User: How can a small helical binder grip a helical surface where tyrosines and leucines lie among polar, charged side chains? The target is a bacterial Ig domain-containing protein from Lentilactobacillus.

Target: MTGTKVTLYEGRKTIAKKKSSGNFSIKVTKPLNFKNKYHLLATKKGYTSKKINLKIIVKRIDYDAKIKQITNQIKAIKNQVKPLRQQVQAMEPFINALENDDPTSSDYQTALQQANGNAEAYEDQYNNLKAQIKADSNPLGLLYYQRQAYIYKSMQQYNGKVQL

Starting minibinder: MSKEYSKLTPEQVDKLIKYIDKLLDEMPPEDKAEVQWKYAEEIEKGEDLKESIREAVVSALVLFLIIILNFRRRKRR

Backbone model:
């Protein structure tokens, strides 16, 4: 439509204008948000105005699914190590008593009974459990980082809208 | 952590993420494992803090960069 004024609206707000002489493009000064409604209004003197509703079609990465997937992996790892952490926690008073090395104390004798008379083997078991917890928990750091990065990218994709 | 980090622009946060990814890709596996362990430890310390979700996310990303950079400084000759 030669000589036509084309106005781009976001809801009721004008966000761009151009006079068309055929094929046209309109430069927009701000990012478009796919959640907003947009339309074009074409006007020309002596002609009926024409409204064209626009559907913004944007390839959207489902960051919520990725965040949930990572959250489930974090939970699975935490659940896997939880019984090992509980076992280590239960051993710690006896380990502390054995390391204080006071055979006349009742705490030491109770810890030695718990260790079946073998303090060295009991301490080795404790240290092996701690090493296993560390090895099994190692993926958590990268999972936390990746989740934070996806959360941020999700916020950028939604244009930072505030919920009430 | 300083609340000034929550005022980074989207472009600055994108650069931060890319830089962290680059540093992690350059690290030997054993060094990567050590910084991952430290980061998980620090994140879990902060789980009880009340922060805005945006401030918490940006601060956590900056924290990981700081951990990586401090680790590299200790390994300099």
């Amino acid at each position: 439509m030669t000589g036509t004024k084309v106005t781009l609206y976001e809801g009721r707000k004008t966000i761009a204008k151009k006079k068309s002489s055929g094929n046209f493009s309109i430069k927009v000064t701000k990012p478009l948000n796919f959640k907003n409604k947009y339309h074009l209004l074409a006007t020309k003197k002596g002609y009926t105005s024409k409204k064209i509703n626009l559907k913004i079609i944007v390839k959207r990465i489902d960051y919520d699914a990725k965040i949930k997937q990572i959250t489930n992996q974090i939970k699975a790892i935490k659940n896997q190590v939880k019984p090992l952490r509980q076992q280590v926690q239960a051993m710690e008073p006896f380990i502390n008593a054995l390391e204080n090395d006071d055979p006349t104390s009742s705490d030491y004798q109770t810890a030695l009974q718990q260790a079946n008379g073998n303090a060295e083997a009991y301490e080795d078991q404790y240290n092996n459990l701690k090493a296993q917890i560390k090895a099994d928990s190692n993926p958590l750091g990268l999972l936390y980082y990746q989740r934070q990065a996806y959360i941020y990218k999700s916020m950028q994709q939604y244009n930072g809208k505030v919920q009430l | 952590m300083s609340k000034e980090y929550s005022k980074l622009t989207p472009e600055q946060v994108d650069k931060l993420i890319k830089y962290i990814d680059k540093l992690l890709d350059e690290m030997p596996p054993e060094d990567k494992a050590e910084v991952q362990w430290k980061y998980a430890e620090e994140i879990e310390k902060g789980e009880d803090l009340k922060e805005s979700i945006r401030e918490a996310v940006v601060s956590a990303l900056v924290l990981f960069l700081i951990i990586i950079l401090n680790f590299r400084r200790r390994k300099r000759r």

Expert: It must cover the greasy surfaces without stranding polar groups. Every structure and outcome here is a prediction, untested by experiment. Each step alters the incumbent, the best design so far. Swaps are always in the binder, and residues numbered above 77 belong to the target.

User: Asp21, in the first helix, lies against Tyr145 and hydrogen-bonds to it. What is the net effect of Asp21Leu?

Expert: A predicted loss in binding. The variant cannot be placed reliably on the target. Leucine cannot hydrogen-bond through its side chain, so the tyrosine hydroxyl probably loses a useful partner.

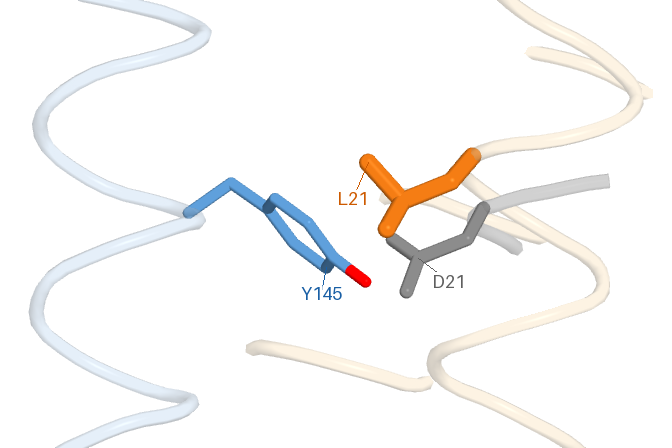
Asp21Leu beside Tyr145, with the old side chain gray, the new one orange and target residues blue. Throughout, dashed lines are the polar contacts of just the one model drawn; a bond that most other predictions lack is treated as absent in the text.

User: Leu24 rests on Tyr145, Glu44 in the second helix touches and hydrogen-bonds to Tyr144, and Arg54 in the third grazes Tyr152 and Met155. True or false: Leu24Ala/Glu44Ala/Arg54Gln boosts affinity.

Expert: False; predicted affinity falls, and the binding arrangement is uncertain. The alanines may leave both tyrosines less covered, but no single swap can be blamed.

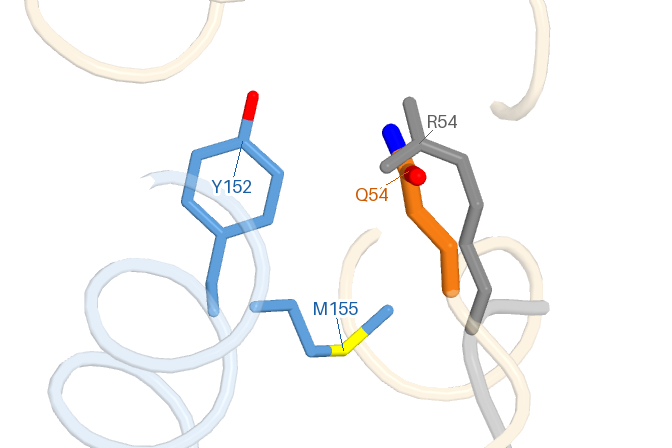
Arg54Gln with the target's Tyr152 and Met155.

User: Pro10 brushes Tyr152 and Gln156, Tyr39 contacts Gly141, Tyr144 and Tyr145, and Ile43 touches Tyr144. Is Pro10Asp/Tyr39Phe/Ile43Phe a better binder?

Expert: Yes, it is predicted to be better and becomes the incumbent. Asp10 hydrogen-bonds to Gln156 and, through the backbone, to Tyr152. Phe39 keeps the old contacts, while Phe43 also reaches Gln148. Elsewhere, the binder's Asp14 and Ile17 engage Tyr152, though Val58 leaves it, Leu61 leaves Gln148, and Glu34 loses a salt bridge to Lys134. New polar bonds and broader aromatic coverage could both contribute.

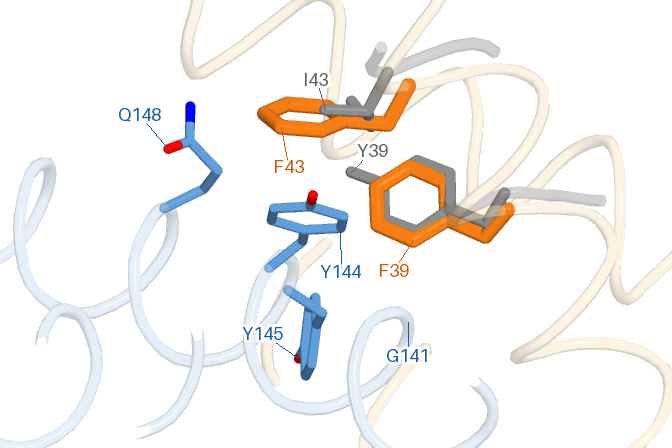
Tyr39Phe/Ile43Phe with the target's Gly141, Tyr144, Tyr145 and Gln148.

User: Phe43 now spans Tyr144 and Gln148. What does Phe43Asn do to binding?

Expert: The prediction is a net loss. Asn43 touches Tyr144 but not Gln148, and the Asp14 bond to Tyr152 goes. Salt bridges appear from Glu34 to Lys134 and Glu44 to Lys78 without making up the difference. This spot seems to suit a large nonpolar ring better than a small amide.

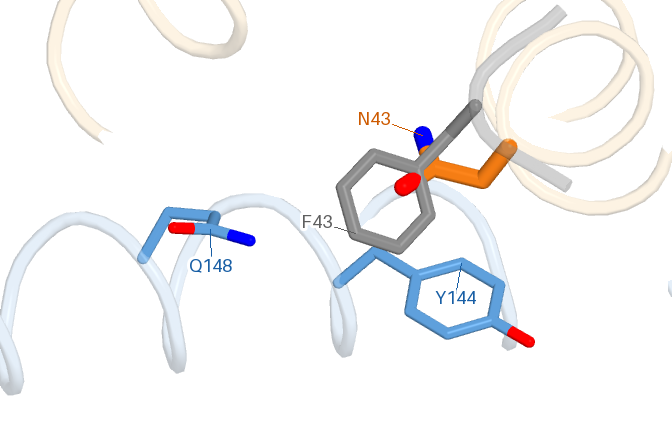
Phe43Asn with the target's Tyr144 and Gln148.

User: Glu34, in the second helix, only skims Lys134. True or false: Glu34Tyr raises affinity.

Expert: False; computed affinity stays about level, so Glu34 remains. Tyr34 finds no lasting partner, and hydrogen bonds merely reshuffle around the binder's Asp10 and Asp14. The position is probably too peripheral to matter much.

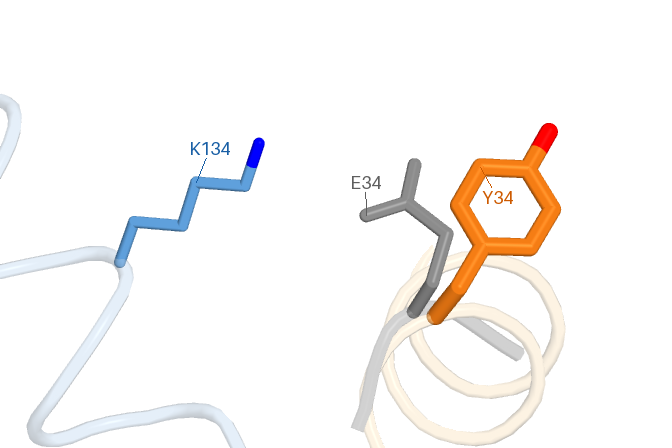
Glu34Tyr near the target's Lys134.

User: Val13, in the first helix, sits on Tyr152. Gln36, in the second, contacts Gly141 and Leu142 and hydrogen-bonds to the Asn138 backbone. Does Val13Gly/Gln36Phe beat the incumbent?

Expert: No, it is modelled as a poorer binder. Gly13 hardly reaches Tyr152, and Phe36 keeps the nonpolar contacts without the hydrogen bond. Either loss could be responsible, and glycine may also loosen the helix.

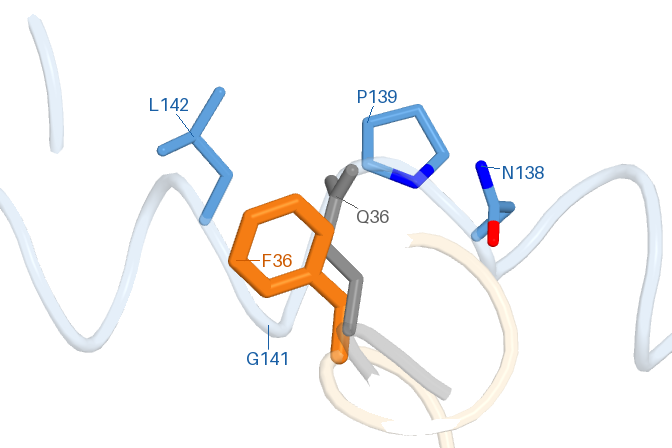
Gln36Phe with the target's Asn138, Pro139, Gly141 and Leu142.

User: Trp37, in the second helix, leans on Lys134. What is the net effect of Trp37Tyr?

Expert: A predicted gain, and Tyr37 is carried forward. It leans on the same lysine, so the contacts do not explain the improvement. A smaller, more polar side chain may suit this edge.

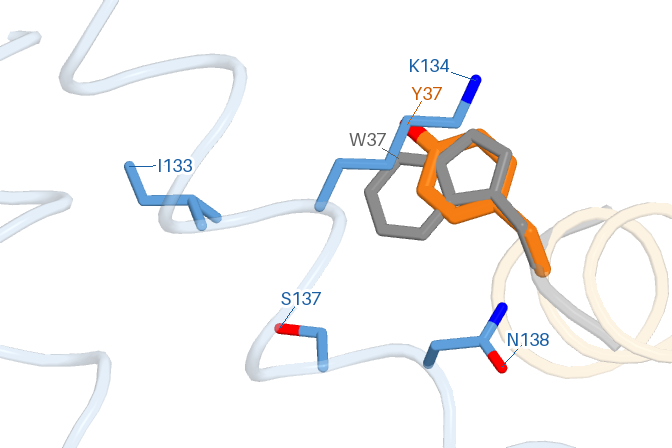
Trp37Tyr with the target's Ile133, Lys134, Ser137 and Asn138.

User: Starting from that tyrosine against Lys134, true or false: Tyr37Ser increases affinity.

Expert: True; expected affinity rises, and Ser37 joins the incumbent. It only grazes Lys134 and Asn138. Both reductions in size help, which suggests that bulk here hinders the fit more than its contact with the lysine is worth.

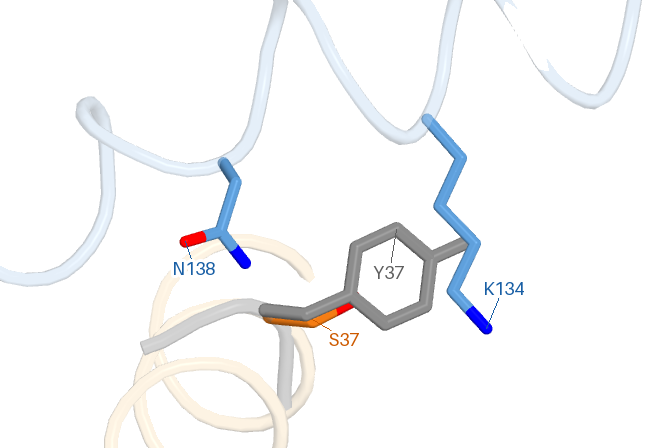
Tyr37Ser with the target's Lys134 and Asn138.

User: Ile20 and Phe64, from the first and third helices, both touch Tyr145, and Glu44 still bonds to Tyr144. Is Ile20His/Glu44Val/Phe64Leu the better binder?

Expert: No, it is predicted to be far poorer, with no dependable placement. The swaps make Tyr145's surroundings more polar and less snug while removing a partner for Tyr144's hydroxyl. Any of those could explain it.

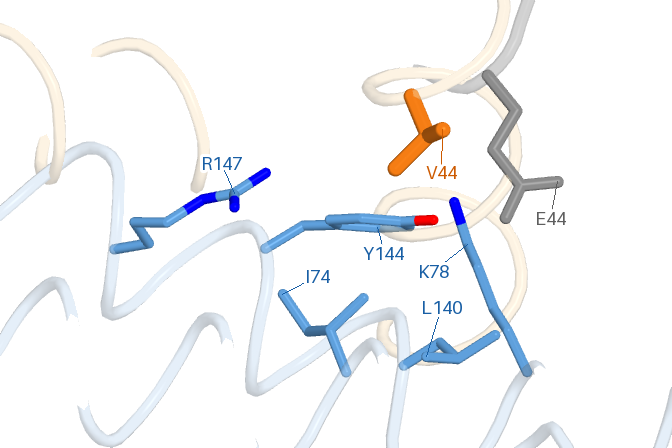
Glu44Val, laid onto the earlier design's pose, with the target's Ile74, Lys78, Leu140, Tyr144 and Arg147.

User: Ala56, in the third helix, has no stable target contact. How does Ala56Phe change binding?

Expert: It brings a large predicted loss. Phe56 merely brushes Gln148, which hardly accounts for that. Perhaps the ring crowds the binder's own helices and disturbs the face they present.

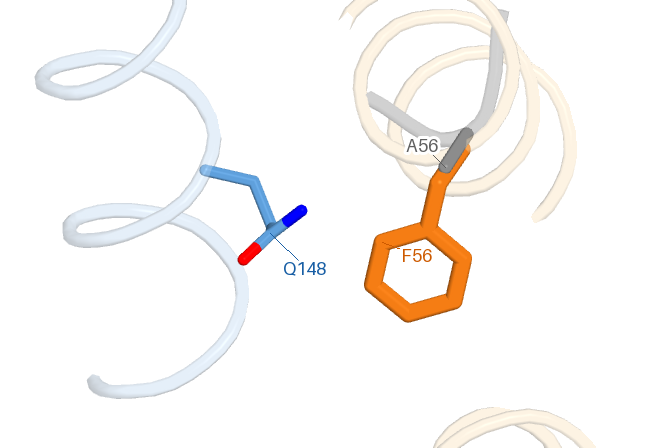
Ala56Phe near the target's Gln148.

User: Leu61 and Phe64, a helical turn apart, both press against Tyr145. True or false: Leu61Glu/Phe64Asn improves affinity.

Expert: False; computed affinity drops steeply, and no trustworthy complex emerges. Polar groups here would probably shed water without finding replacement partners, though the effects of the two swaps cannot be separated.

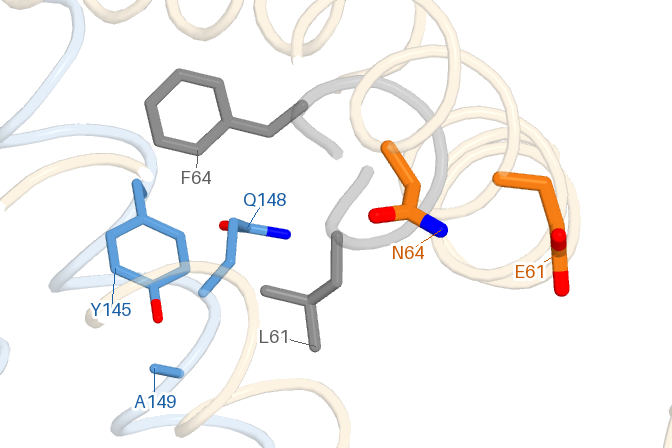
Leu61Glu/Phe64Asn, laid onto the earlier design's pose, with the target's Tyr145, Gln148 and Ala149.

User: In the first helix, Glu11 has no regular partner and Asp14 now just brushes Tyr152. Phe64 touches Tyr145. Is Glu11Arg/Asp14Pro/Phe64Ile better than the incumbent?

Expert: No, it is expected to bind far more poorly, and its position is unresolved. Proline can break a helix, and isoleucine lacks phenylalanine's flat face. Both are plausible causes, and the charge reversal cannot be excluded.

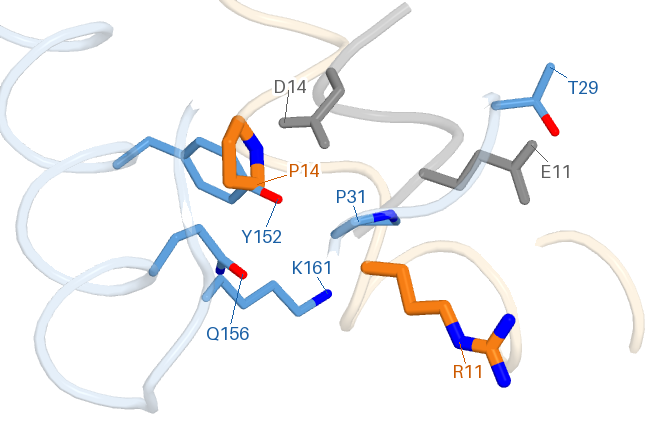
Glu11Arg/Asp14Pro, laid onto the earlier design's pose, with the target's Thr29, Pro31, Tyr152, Gln156 and Lys161.

User: Phe43 covers Tyr144 and Gln148, Arg54 now rests on Met155, and Leu61 meets Tyr145. What is the net effect of Phe43Pro/Arg54Gln/Leu61Phe?

Expert: A large loss in predicted binding, without a credible arrangement on the target. Proline removes the ring and may distort the second helix, while Phe61 may overfill its space. Neither they nor Gln54 are judged alone.

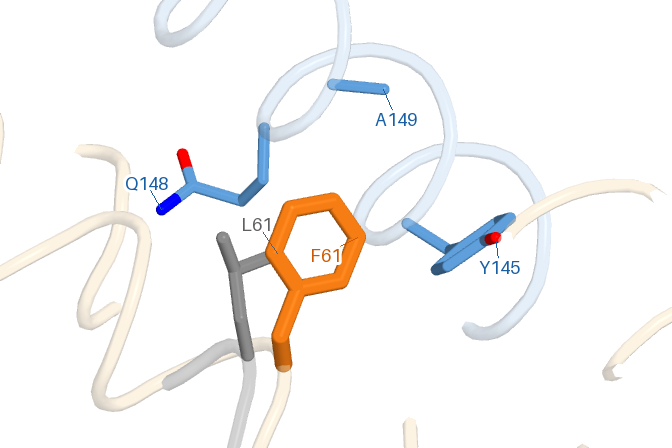
Leu61Phe with the target's Tyr145, Gln148 and Ala149.

User: Gln36 hydrogen-bonds to Asn138 and touches Gly141 and Leu142. Ala56 and the terminal Arg77 have no persistent target contacts. True or false: Gln36Leu/Ala56Phe/Arg77Leu boosts affinity.

Expert: False; modelled affinity goes down. Leu36 retains Gly141 and Leu142 but loses the bonds to Asn138, and the binder's Ala33 loses its backbone bond there too. Phe56 again grazes Gln148, and Leu77 stays unengaged. Since Ala56Phe is harmful alone, this says little about Leu36.

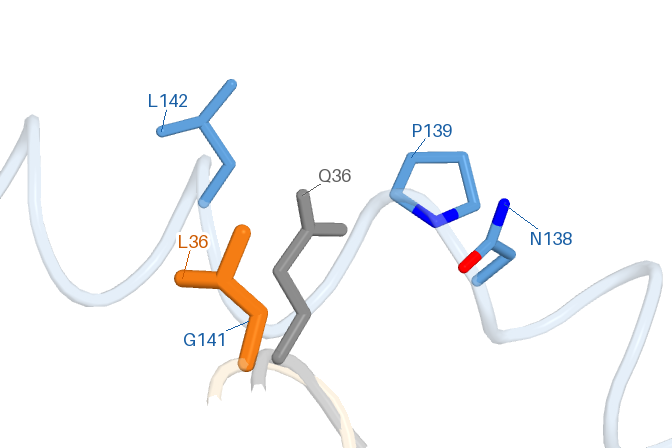
Gln36Leu with the target's Asn138, Pro139, Gly141 and Leu142.

User: Ala33, in the second helix, bonds to Asn138 through its backbone. Gln36 also bonds to Asn138, and Phe43 spans Tyr144 and Gln148. Is Ala33Ser/Gln36Val/Phe43Val a better binder?

Expert: No, the prediction is far poorer. Ser33 hydrogen-bonds to Asn138, but Val36 keeps only Gly141 and Leu142, and Val43 falls short of Gln148, as Asn43 does. Those lost contacts and valine's modest helix preference are likely contributors.

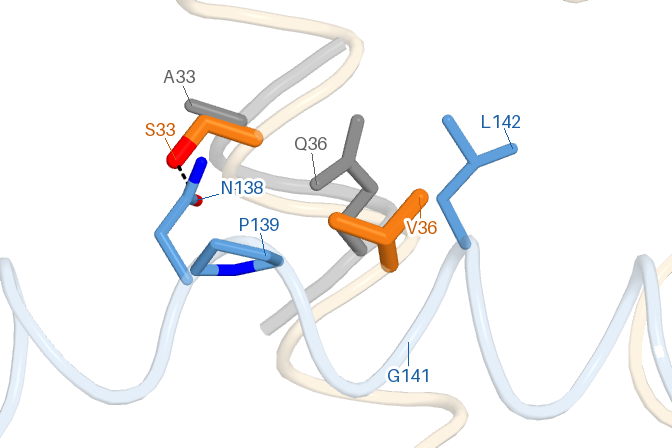
Ala33Ser/Gln36Val with the target's Asn138, Pro139, Gly141 and Leu142.

User: Asp21 hydrogen-bonds to Tyr145, and Phe64 lies against it. What does Asp21Val/Phe64Asn do to binding?

Expert: The computed net loss is large, and the docking is unreliable. Tyr145 apparently loses both a polar partner and a nonpolar neighbor. That agrees with Asp21Leu, although Asn64 may share the blame.

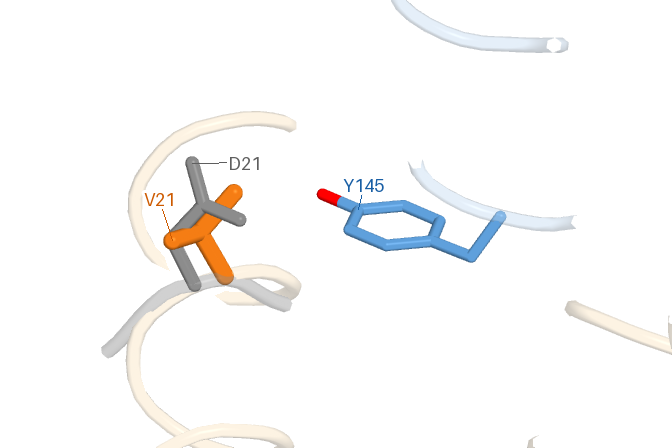
Asp21Val, laid onto the earlier design's pose, beside the target's Tyr145.

User: Lys15, in the first helix, makes no consistent target contact, and Ala33 has its backbone bond to Asn138. True or false: Lys15Ala/Ala33Ser raises affinity.

Expert: True; predicted affinity goes up, and both swaps are kept. Ser33 preserves the backbone bond and adds a side-chain bond to Asn138, which the binder's Ser37 now bonds to as well. Small hydroxyls seem well matched to that amide. Ala15 stays clear of the target but could stabilize its helix, so credit is uncertain.

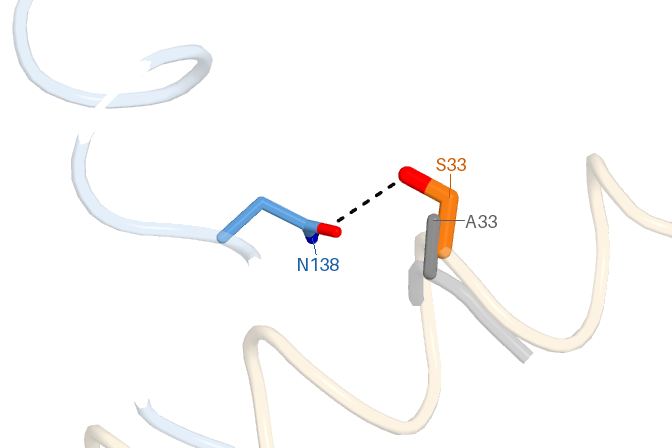
Ala33Ser beside the target's Asn138.

User: Which design is best overall?

Expert: This incumbent, Pro10Asp/Lys15Ala/Ala33Ser/Trp37Ser/Tyr39Phe/Ile43Phe. It is predicted to bind far better than the start, with a confidently modelled interface.

Final sequence: MSKEYSKLTDEQVDALIKYIDKLLDEMPPEDKSEVQSKFAEEFEKGEDLKESIREAVVSALVLFLIIILNFRRRKRR

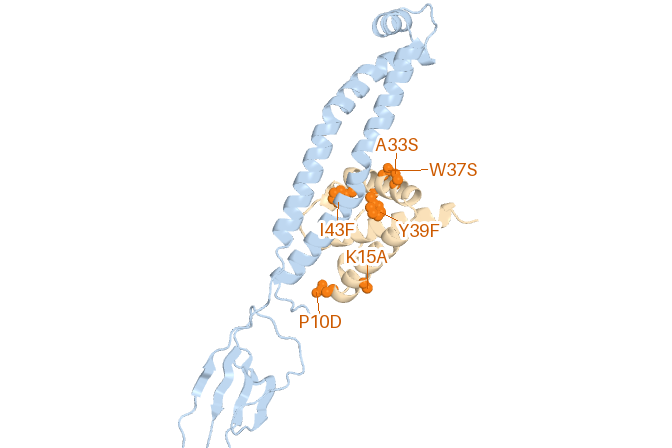
The final complex, with the target pale blue, the binder pale orange and side chains that differ from the start as orange spheres.

User: What does this target want from a binder?

Expert: The predictions favor nonpolar cover for its tyrosines, with polar partners alongside. Tyr145 is central, surrounded by the binder's Ile17, Ile20, Leu24, Phe39, Leu61 and Phe64 and hydrogen-bonded by Asp21. Tyr144 takes a bond from Glu44 and a large ring at binder position 43, which also reaches Gln148. Val13, Ile17 and Val57 cover Tyr152.

At the edges, the predictions favor polar side chains: Asp10 bonds to Tyr152 and Gln156 and forms a salt bridge with Lys161, Ser33 and Ser37 engage Asn138, and Gln36 ends up bonded to the Leu142 backbone.

Single swaps argue against leucine at binder position 21, a small amide at 43, and bulk at 37 or 56. More tentatively, since the evidence comes from combined swaps, the predictions favor keeping Gln36, Glu44, Leu61 and Phe64, and avoiding proline or glycine within the contacting helices.